# Editing a minibinder against a bacterial DUF493 protein

The starting design is an 89-residue helical minibinder set against a bacterial DUF493 domain-containing protein.

Target sequence: MPDYRVKISETKEEDLEYHHYLVTAKDEKEAKKFAMRFIERFIDDDNDPDIIENGYTFYNKAVIVKIKSIKETTKEKFKEFLLKLHTINMT

Starting binder: SLDFGGISPEDNVFFRFFEKIVGENGGKISAEKAEKYIEEYKKEMEKVSSDKKIVEEEVEHFKKTIQTVANSPQAFQELIELMKELDNL

Modelled complex:
């Protein structure tokens, strides 16, 4: 079953952050469904959620959380990348 | 399934901060900005780990990495290229 890298953007005020997740799914459509379910875990009675095409807004659009990209990958490729990043201070 | 088995919560924080650093800086990080990133990193690590020793080790590793990229234009360029590579995984 394929692995997908899911890039999620979170914008709050003027601060933009990206979050990266690895999900196992049968295809990209299922990976998107899983990513949306993950974002939906943050829905709260007090945060005024509104669904948008690829995510949610909260607090009347003060916070925007959306799927930025989904790309098929492998756990091995991602593990190799992690090693490069963790060793940058050793060059 | 929402199995994040290839990315630990700790590694997610590490990624997020270096992607942020690359996006906010043009290849140079002031000592003041570096201290701000380190303090923010510590706070985020404390949210994902209750083990004080692990948090201290991760923060120390992050601090060394920031010091390396702040003191070496070559190391900062390598960080930029790694963040581009991440988008292509």
């Amino acid at each position: 079953m394929p692995d997908y890298r899911v890039k999620i953007s979170e914008t709050k005020e003027e601060d933009l952050e990206y979050h990266h997740y690895l999900v196992t799914a049968k295809d990209e459509k299922e990976a998107k469904k899983f990513a949306m379910r993950f974002i939906e875990r943050f829905i709260d009675d007090d945060n005024d959620p509104d669904i948008i095409e690829n995510g949610y807004t909260f607090y009347n659009k003060a916070v925007i959380v959306k799927i930025k990209s989904i790309k098929e990958t492998t756990k091995e490729k991602f593990k190799e990348f992690l090693l490069k990043l963790h060793t940058i201070n050793m060059t | 399934s929402l199995d994040f088995g290839g990315i630990s919560p700790e590694d997610n924080v590490f990624f997020r901060f270096f992607e942020k650093i690359v996006g906010e800086n043009g290849g140079k990080i002031s000592a003041e900005k570096a201290e701000k990133y380190i303090e923010e990193y510590k706070k985020e690590m404390e949210k994902v780990s209750s083990d004080k020793k692990i948090v201290e080790e991760e923060v120390e590793h992050f601090k060394k990495t920031i010091q390396t990229v702040a003191n070496s234009p070559q190391a900062f360029q390598e960080l930029i290229e790694l963040m581009k590579e991440l988008d292509n995984l």

The binder's opening loop lies on target Tyr21 and Phe38. Helix 1 runs along a target strand and reaches a nonpolar helical face formed by target Phe78, Phe81, Leu82 and Leu85. Helix 4 shares that face and, with helix 3, meets the target loop around Ile88. Every structure and effect on binding described here is computed rather than measured.

Each candidate is made from, and compared with, the best design so far, called the reference. Edits carry forward only when they improve on it.

## Phe15Tyr/Leu79Tyr

Binder Phe15, in helix 1, rests on the nonpolar face, and Leu79, in helix 4, touches target Ile88. With two tyrosines, the candidate is likely a poorer binder than the reference. No reliable pose emerges. Burying a hydroxyl may be costly, but the pair cannot show which edit matters.

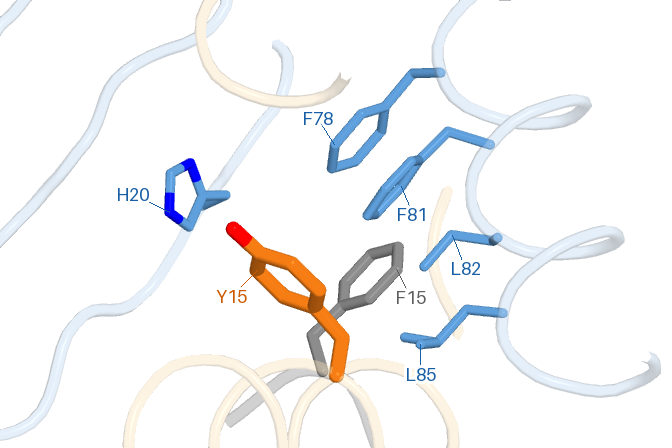
Phe15Tyr, with the old side chain gray, the new one orange, and target residues including Phe78, Phe81 and Leu85 blue. These views use one predicted model apiece and draw its polar contacts as dashes; the discussion ignores those that don't recur across predictions.

## Ile7Phe

Ile7, in the binder's opening loop, touches target Tyr21, Leu22 and Phe78. With phenylalanine there, the binder is predicted to bind as before. The ring keeps target Phe78 and reaches target Leu82 but leaves the strand, apparently an even trade.

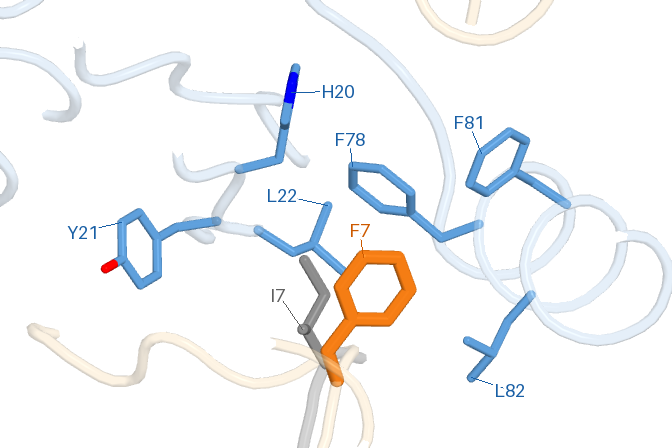
Ile7Phe beside target Tyr21, Leu22, Phe78 and Leu82.

## Gly23Arg

Binder Gly23, in helix 1, has no lasting contact with the target. The edit to arginine is classed as affinity-enhancing in the prediction, and this candidate becomes the reference. Arg23 hydrogen-bonds to the backbone of target Leu16 and lies against Leu16 and Tyr18. Its reach probably extends the interface enough to outweigh a lost hydrogen bond between binder Glu19 and target His20.

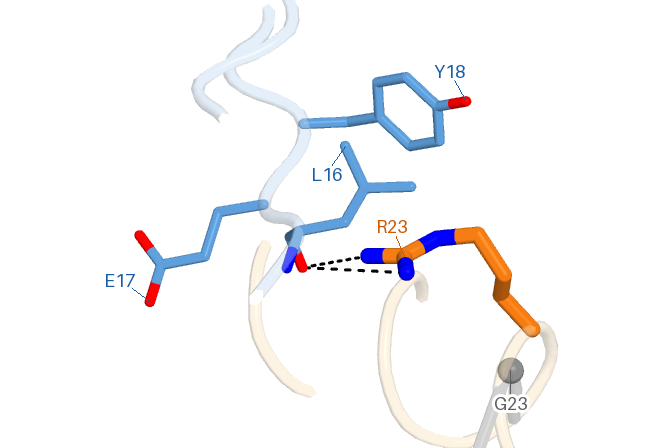
Gly23Arg beside target Leu16, Glu17 and Tyr18.

## His61Asn/Asp87Glu

Binder His61, in helix 3, leans on and hydrogen-bonds to target His86, while Asp87, in helix 4, bonds to the backbone of target Lys71. The candidate is likely on par with the reference. Both hydrogen bonds survive, and the longer Glu87 forms a salt bridge with target Lys7, perhaps offsetting the lost ring contact.

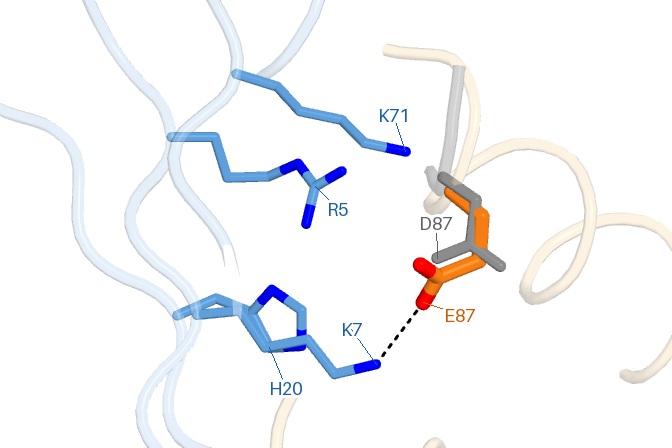
Asp87Glu beside target Arg5, Lys7 and Lys71.

## Phe4Trp/Glu19Val

Binder Phe4, in the opening loop, sits against target Tyr21 and Phe38, and Glu19, in helix 1, against target Tyr18. With both edits, the binder is predicted to bind far more loosely. Its placement becomes uncertain. Tryptophan may be too bulky, or valine may weaken the helix.

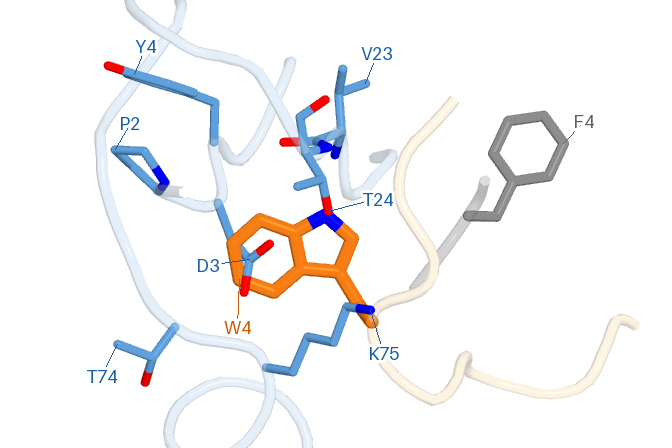
Phe4Trp laid onto the earlier design's pose, near target Tyr4, Val23 and Thr24.

## His61Asn

This candidate changes only binder His61, the partner of target His86. Its computed classification is affinity-neutral. Asn61 hydrogen-bonds to target His86 and Asn89, suggesting that a small amide can replace ring packing with another polar contact.

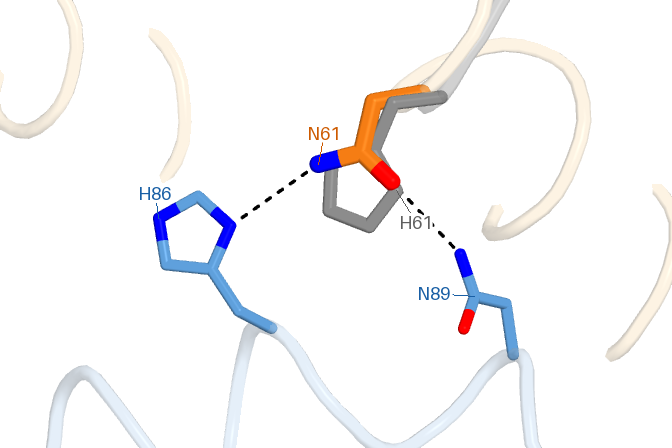
His61Asn beside target His86 and Asn89.

## Met83Lys

Binder Met83, in helix 4, covers target Phe81 and Leu85. Lysine here likely makes a poorer binder than the reference. Both contacts disappear, and the new positive charge sits near target Lys7. Lost packing and repulsion plausibly act together.

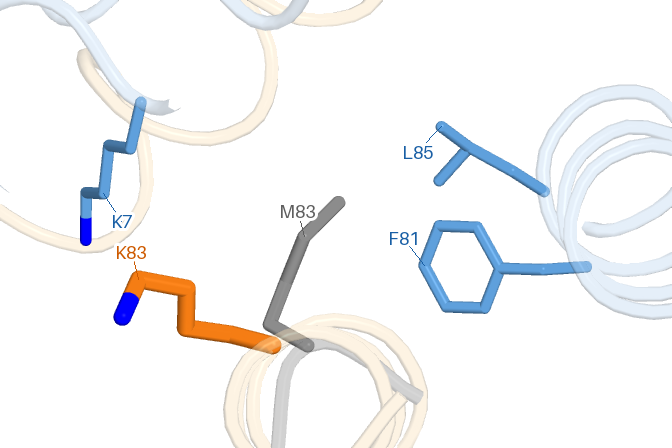
Met83Lys beside target Lys7, Phe81 and Leu85.

## Asn12Ile

Binder Asn12, in helix 1, hydrogen-bonds to the backbone of target His20. Once isoleucine replaces it, predicted binding is far looser, and no dependable pose remains. An isoleucine side chain cannot make that bond, so the amide probably helps anchor the helix to the strand.

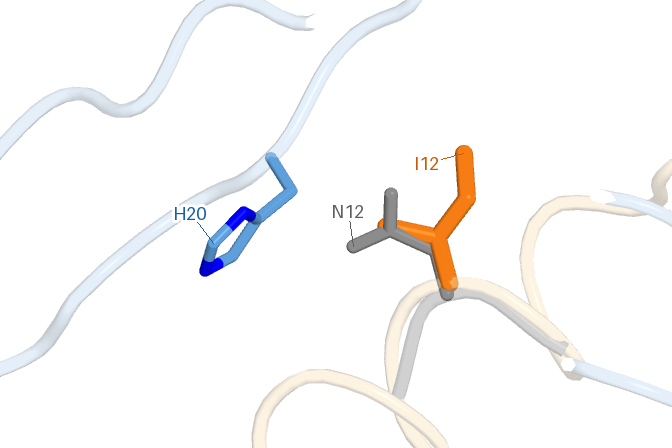
Asn12Ile laid onto the earlier design's pose, beside target His20.

## Phe4Leu/Phe18Met

Binder Phe4 touches target Tyr21 and Phe38, and Phe18, in helix 1, touches target Leu85. The candidate is likely on par with the reference. Leu4 keeps only target Tyr21, while Met18 keeps target Leu85. Neither position seems to require an aromatic ring.

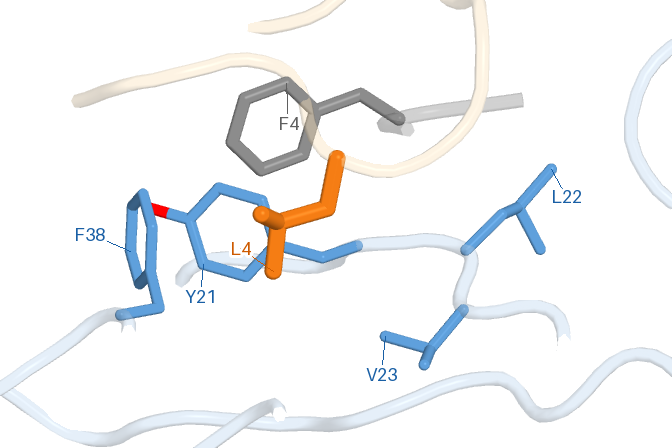
Phe4Leu beside target Tyr21, Val23 and Phe38.

## Leu79Tyr

Binder Leu79, which rests on target Ile88, now changes alone. With tyrosine, the binder is expected to hold the target more loosely. Tyr79 touches target Leu85 and Ile88, but binder Met83 loses its contact with that leucine. The larger ring may displace a useful neighbor.

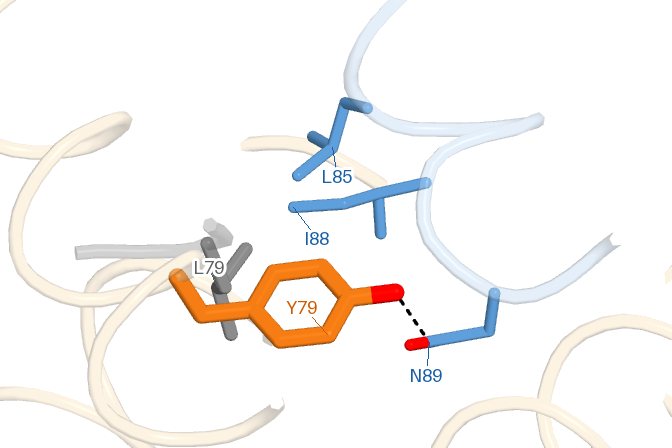
Leu79Tyr beside target Leu85, Ile88 and Asn89.

## Phe15Pro/Glu19Leu

Binder Phe15 contacts the nonpolar face and target His20, and binder Glu19 contacts target Tyr18. With both replaced, modelled binding is far looser, and the binder cannot be placed reliably. Proline lacks the backbone hydrogen that a helix uses and is the likelier cause, though it is not tested alone.

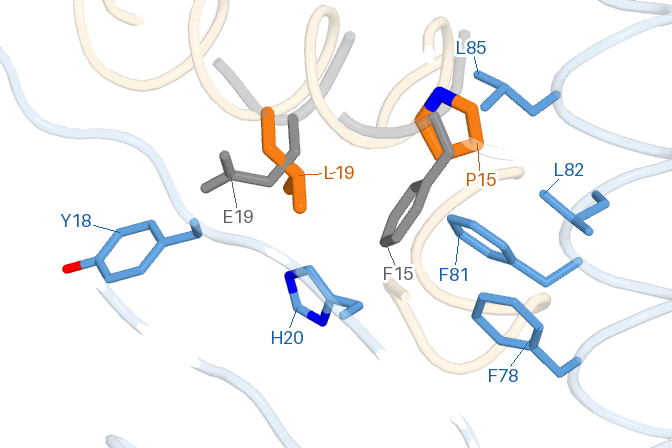
Phe15Pro/Glu19Leu laid onto the earlier design's pose, near target Tyr18, His20, Phe78 and Phe81.

## Phe15Ile/Glu78Leu

Binder Phe15 occupies the nonpolar face, while Glu78, in helix 4, hydrogen-bonds to target Thr91. The pair is predicted to be strongly affinity-enhancing and joins Gly23Arg in the reference.

Ile15 keeps target His20, Phe78, Phe81 and Leu82 but releases Leu85. Leu78 settles against target Ile88, and binder Phe4 gains target Val6, Val23 and Ala35. A smaller residue at 15 may allow closer seating, and leucine may suit the nonpolar Ile88 better than glutamate does. Neither edit can be credited separately.

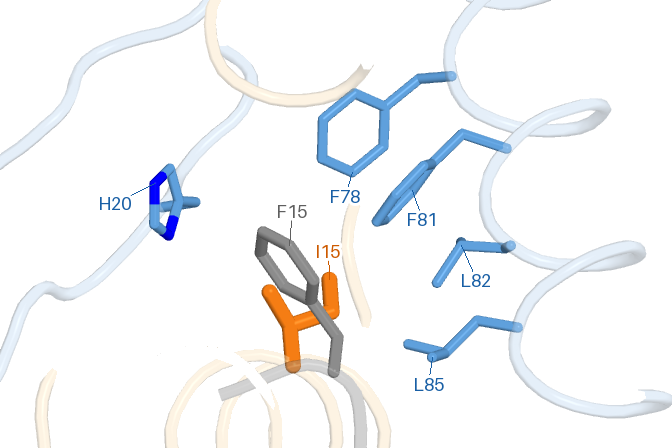
Phe15Ile among target His20, Phe78, Phe81, Leu82 and Leu85.

## Lys20His

Binder Lys20, in helix 1, forms salt bridges with target Asp15 and Glu17. Histidine here likely gives a poorer binder than the reference. It only grazes target Leu16. Shorter and mostly uncharged, it probably cannot replace the attraction to this acidic patch.

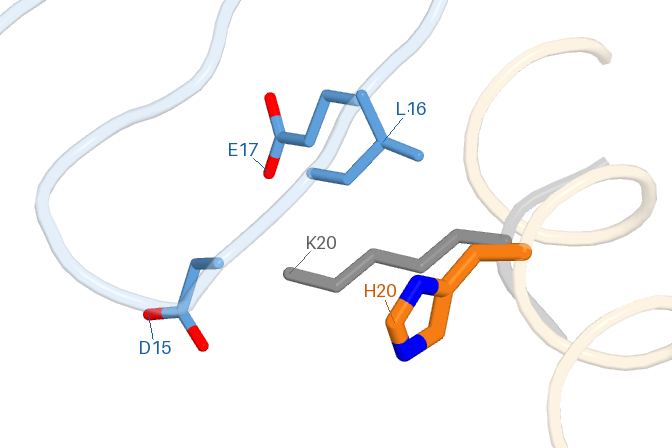
Lys20His beside target Asp15, Leu16 and Glu17.

## Lys64Leu/Ala75Tyr

Binder Lys64, in helix 3, just brushes target Asn89, as Ala75, in helix 4, does target Ile88. With both edits, the binder is predicted to bind more loosely. Leu64 stays marginal. Tyr75 contacts target Ile88, Asn89 and Thr91, hydrogen-bonding to the Thr91 backbone, but binder Thr65 and Thr68 lose Ile88. The new contacts may cost more than they supply.

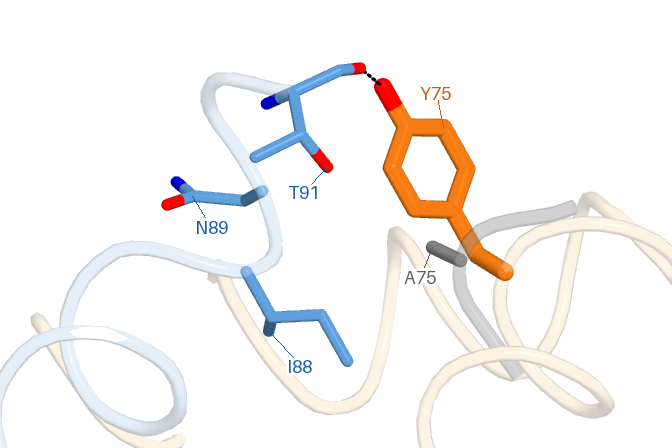
Ala75Tyr beside target Ile88, Asn89 and Thr91.

## Asp3Met

Binder Asp3, in the opening loop, makes faint contact with target Arg41. The edit is computed to be affinity-reducing. Met3 finds no stable partner. A weak charge attraction may be lost, but the contacts do not clearly explain the result.

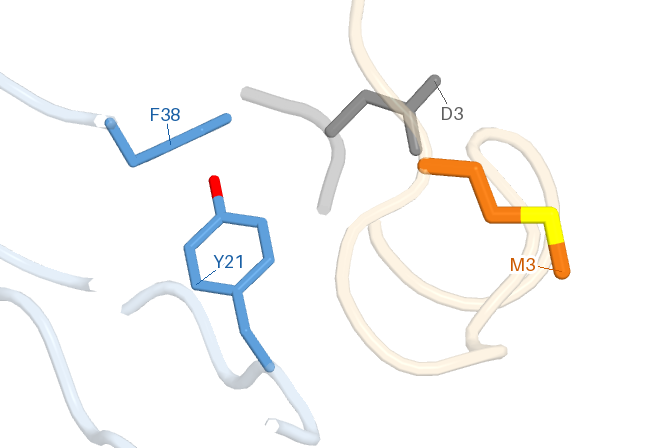
Asp3Met with target Tyr21 and Phe38.

## Phe4Leu

Binder Phe4 now nestles among target Val6, Tyr21, Val23, Ala35 and Phe38. With leucine, the candidate is likely on par with the reference. Leu4 retains target Tyr21, Val23 and Phe38, which appears sufficient.

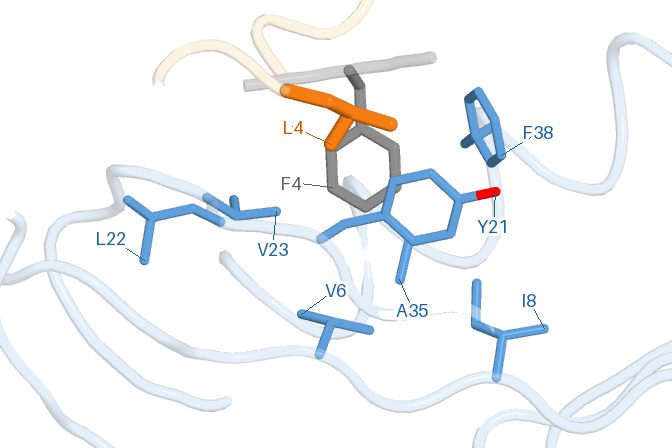
Phe4Leu among target Val6, Tyr21, Val23, Ala35 and Phe38.

## Glu19Val

Binder Glu19 lies against target Tyr18. With valine, the binder is expected to bind as before. Val19 keeps that contact, so the charge seems dispensable. This points to tryptophan as the problem in Phe4Trp/Glu19Val, although the reference has since changed.

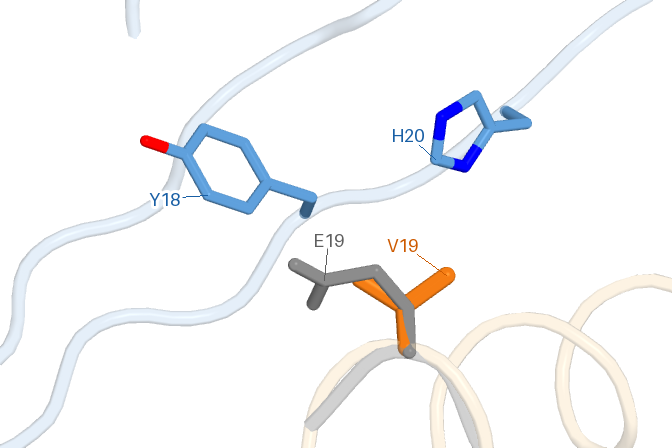
Glu19Val beside target Tyr18 and His20.

## Phe4Ile

Binder Phe4, in its pocket around target Tyr21 and Phe38, becomes isoleucine. The predicted classification is affinity-neutral. Like leucine, Ile4 touches target Tyr21, Val23 and Phe38, suggesting that the pocket accepts several nonpolar shapes.

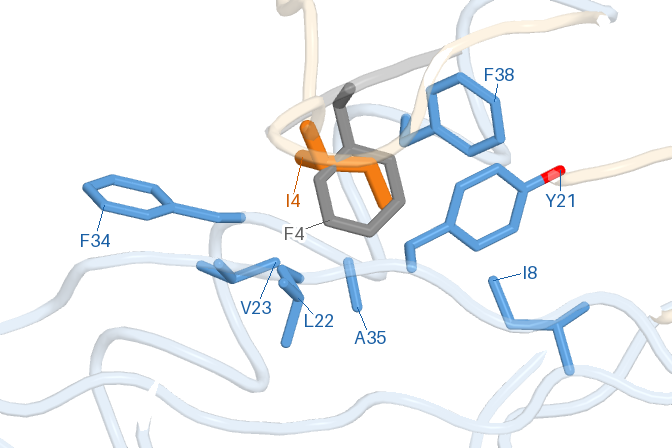
Phe4Ile among target Tyr21, Val23, Phe34 and Phe38.

## What this target wants from a binder

The best design carries Phe15Ile/Gly23Arg/Glu78Leu and is predicted to bind far better than the start, with a confidently modelled interface.

Final binder: SLDFGGISPEDNVFIRFFEKIVRENGGKISAEKAEKYIEEYKKEMEKVSSDKKIVEEEVEHFKKTIQTVANSPQAFQLLIELMKELDNL

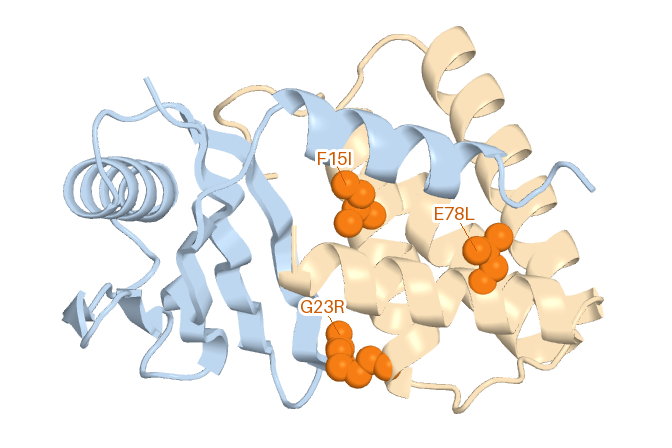
The final complex, with the target pale blue, the binder pale orange, and side chains changed from the start as orange spheres.

The predictions favor a nonpolar center. Binder Ile15 and Met83 cover the helical face around target Phe81, while binder Leu78 and Leu79 meet target Ile88. Ile15 and Leu78 are supported only as a pair.

Along the target strand, they favor specific polar partners: binder Asn12 and Arg23 for backbone hydrogen bonds, and Lys20 for the acidic patch. There is more latitude at binder position 4 (phenylalanine, leucine or isoleucine), 19 (glutamate or valine) and 61 (histidine or asparagine).

They disfavor lysine at binder position 83, tyrosine at 79, methionine at 3, and giving up the amide at 12 or the charge at 20. On the weaker evidence of paired edits, they also disfavor tryptophan at 4, proline or tyrosine at 15, and tyrosine at 75. Here, a side chain that fits among its neighbors appears to matter more than one that adds bulk.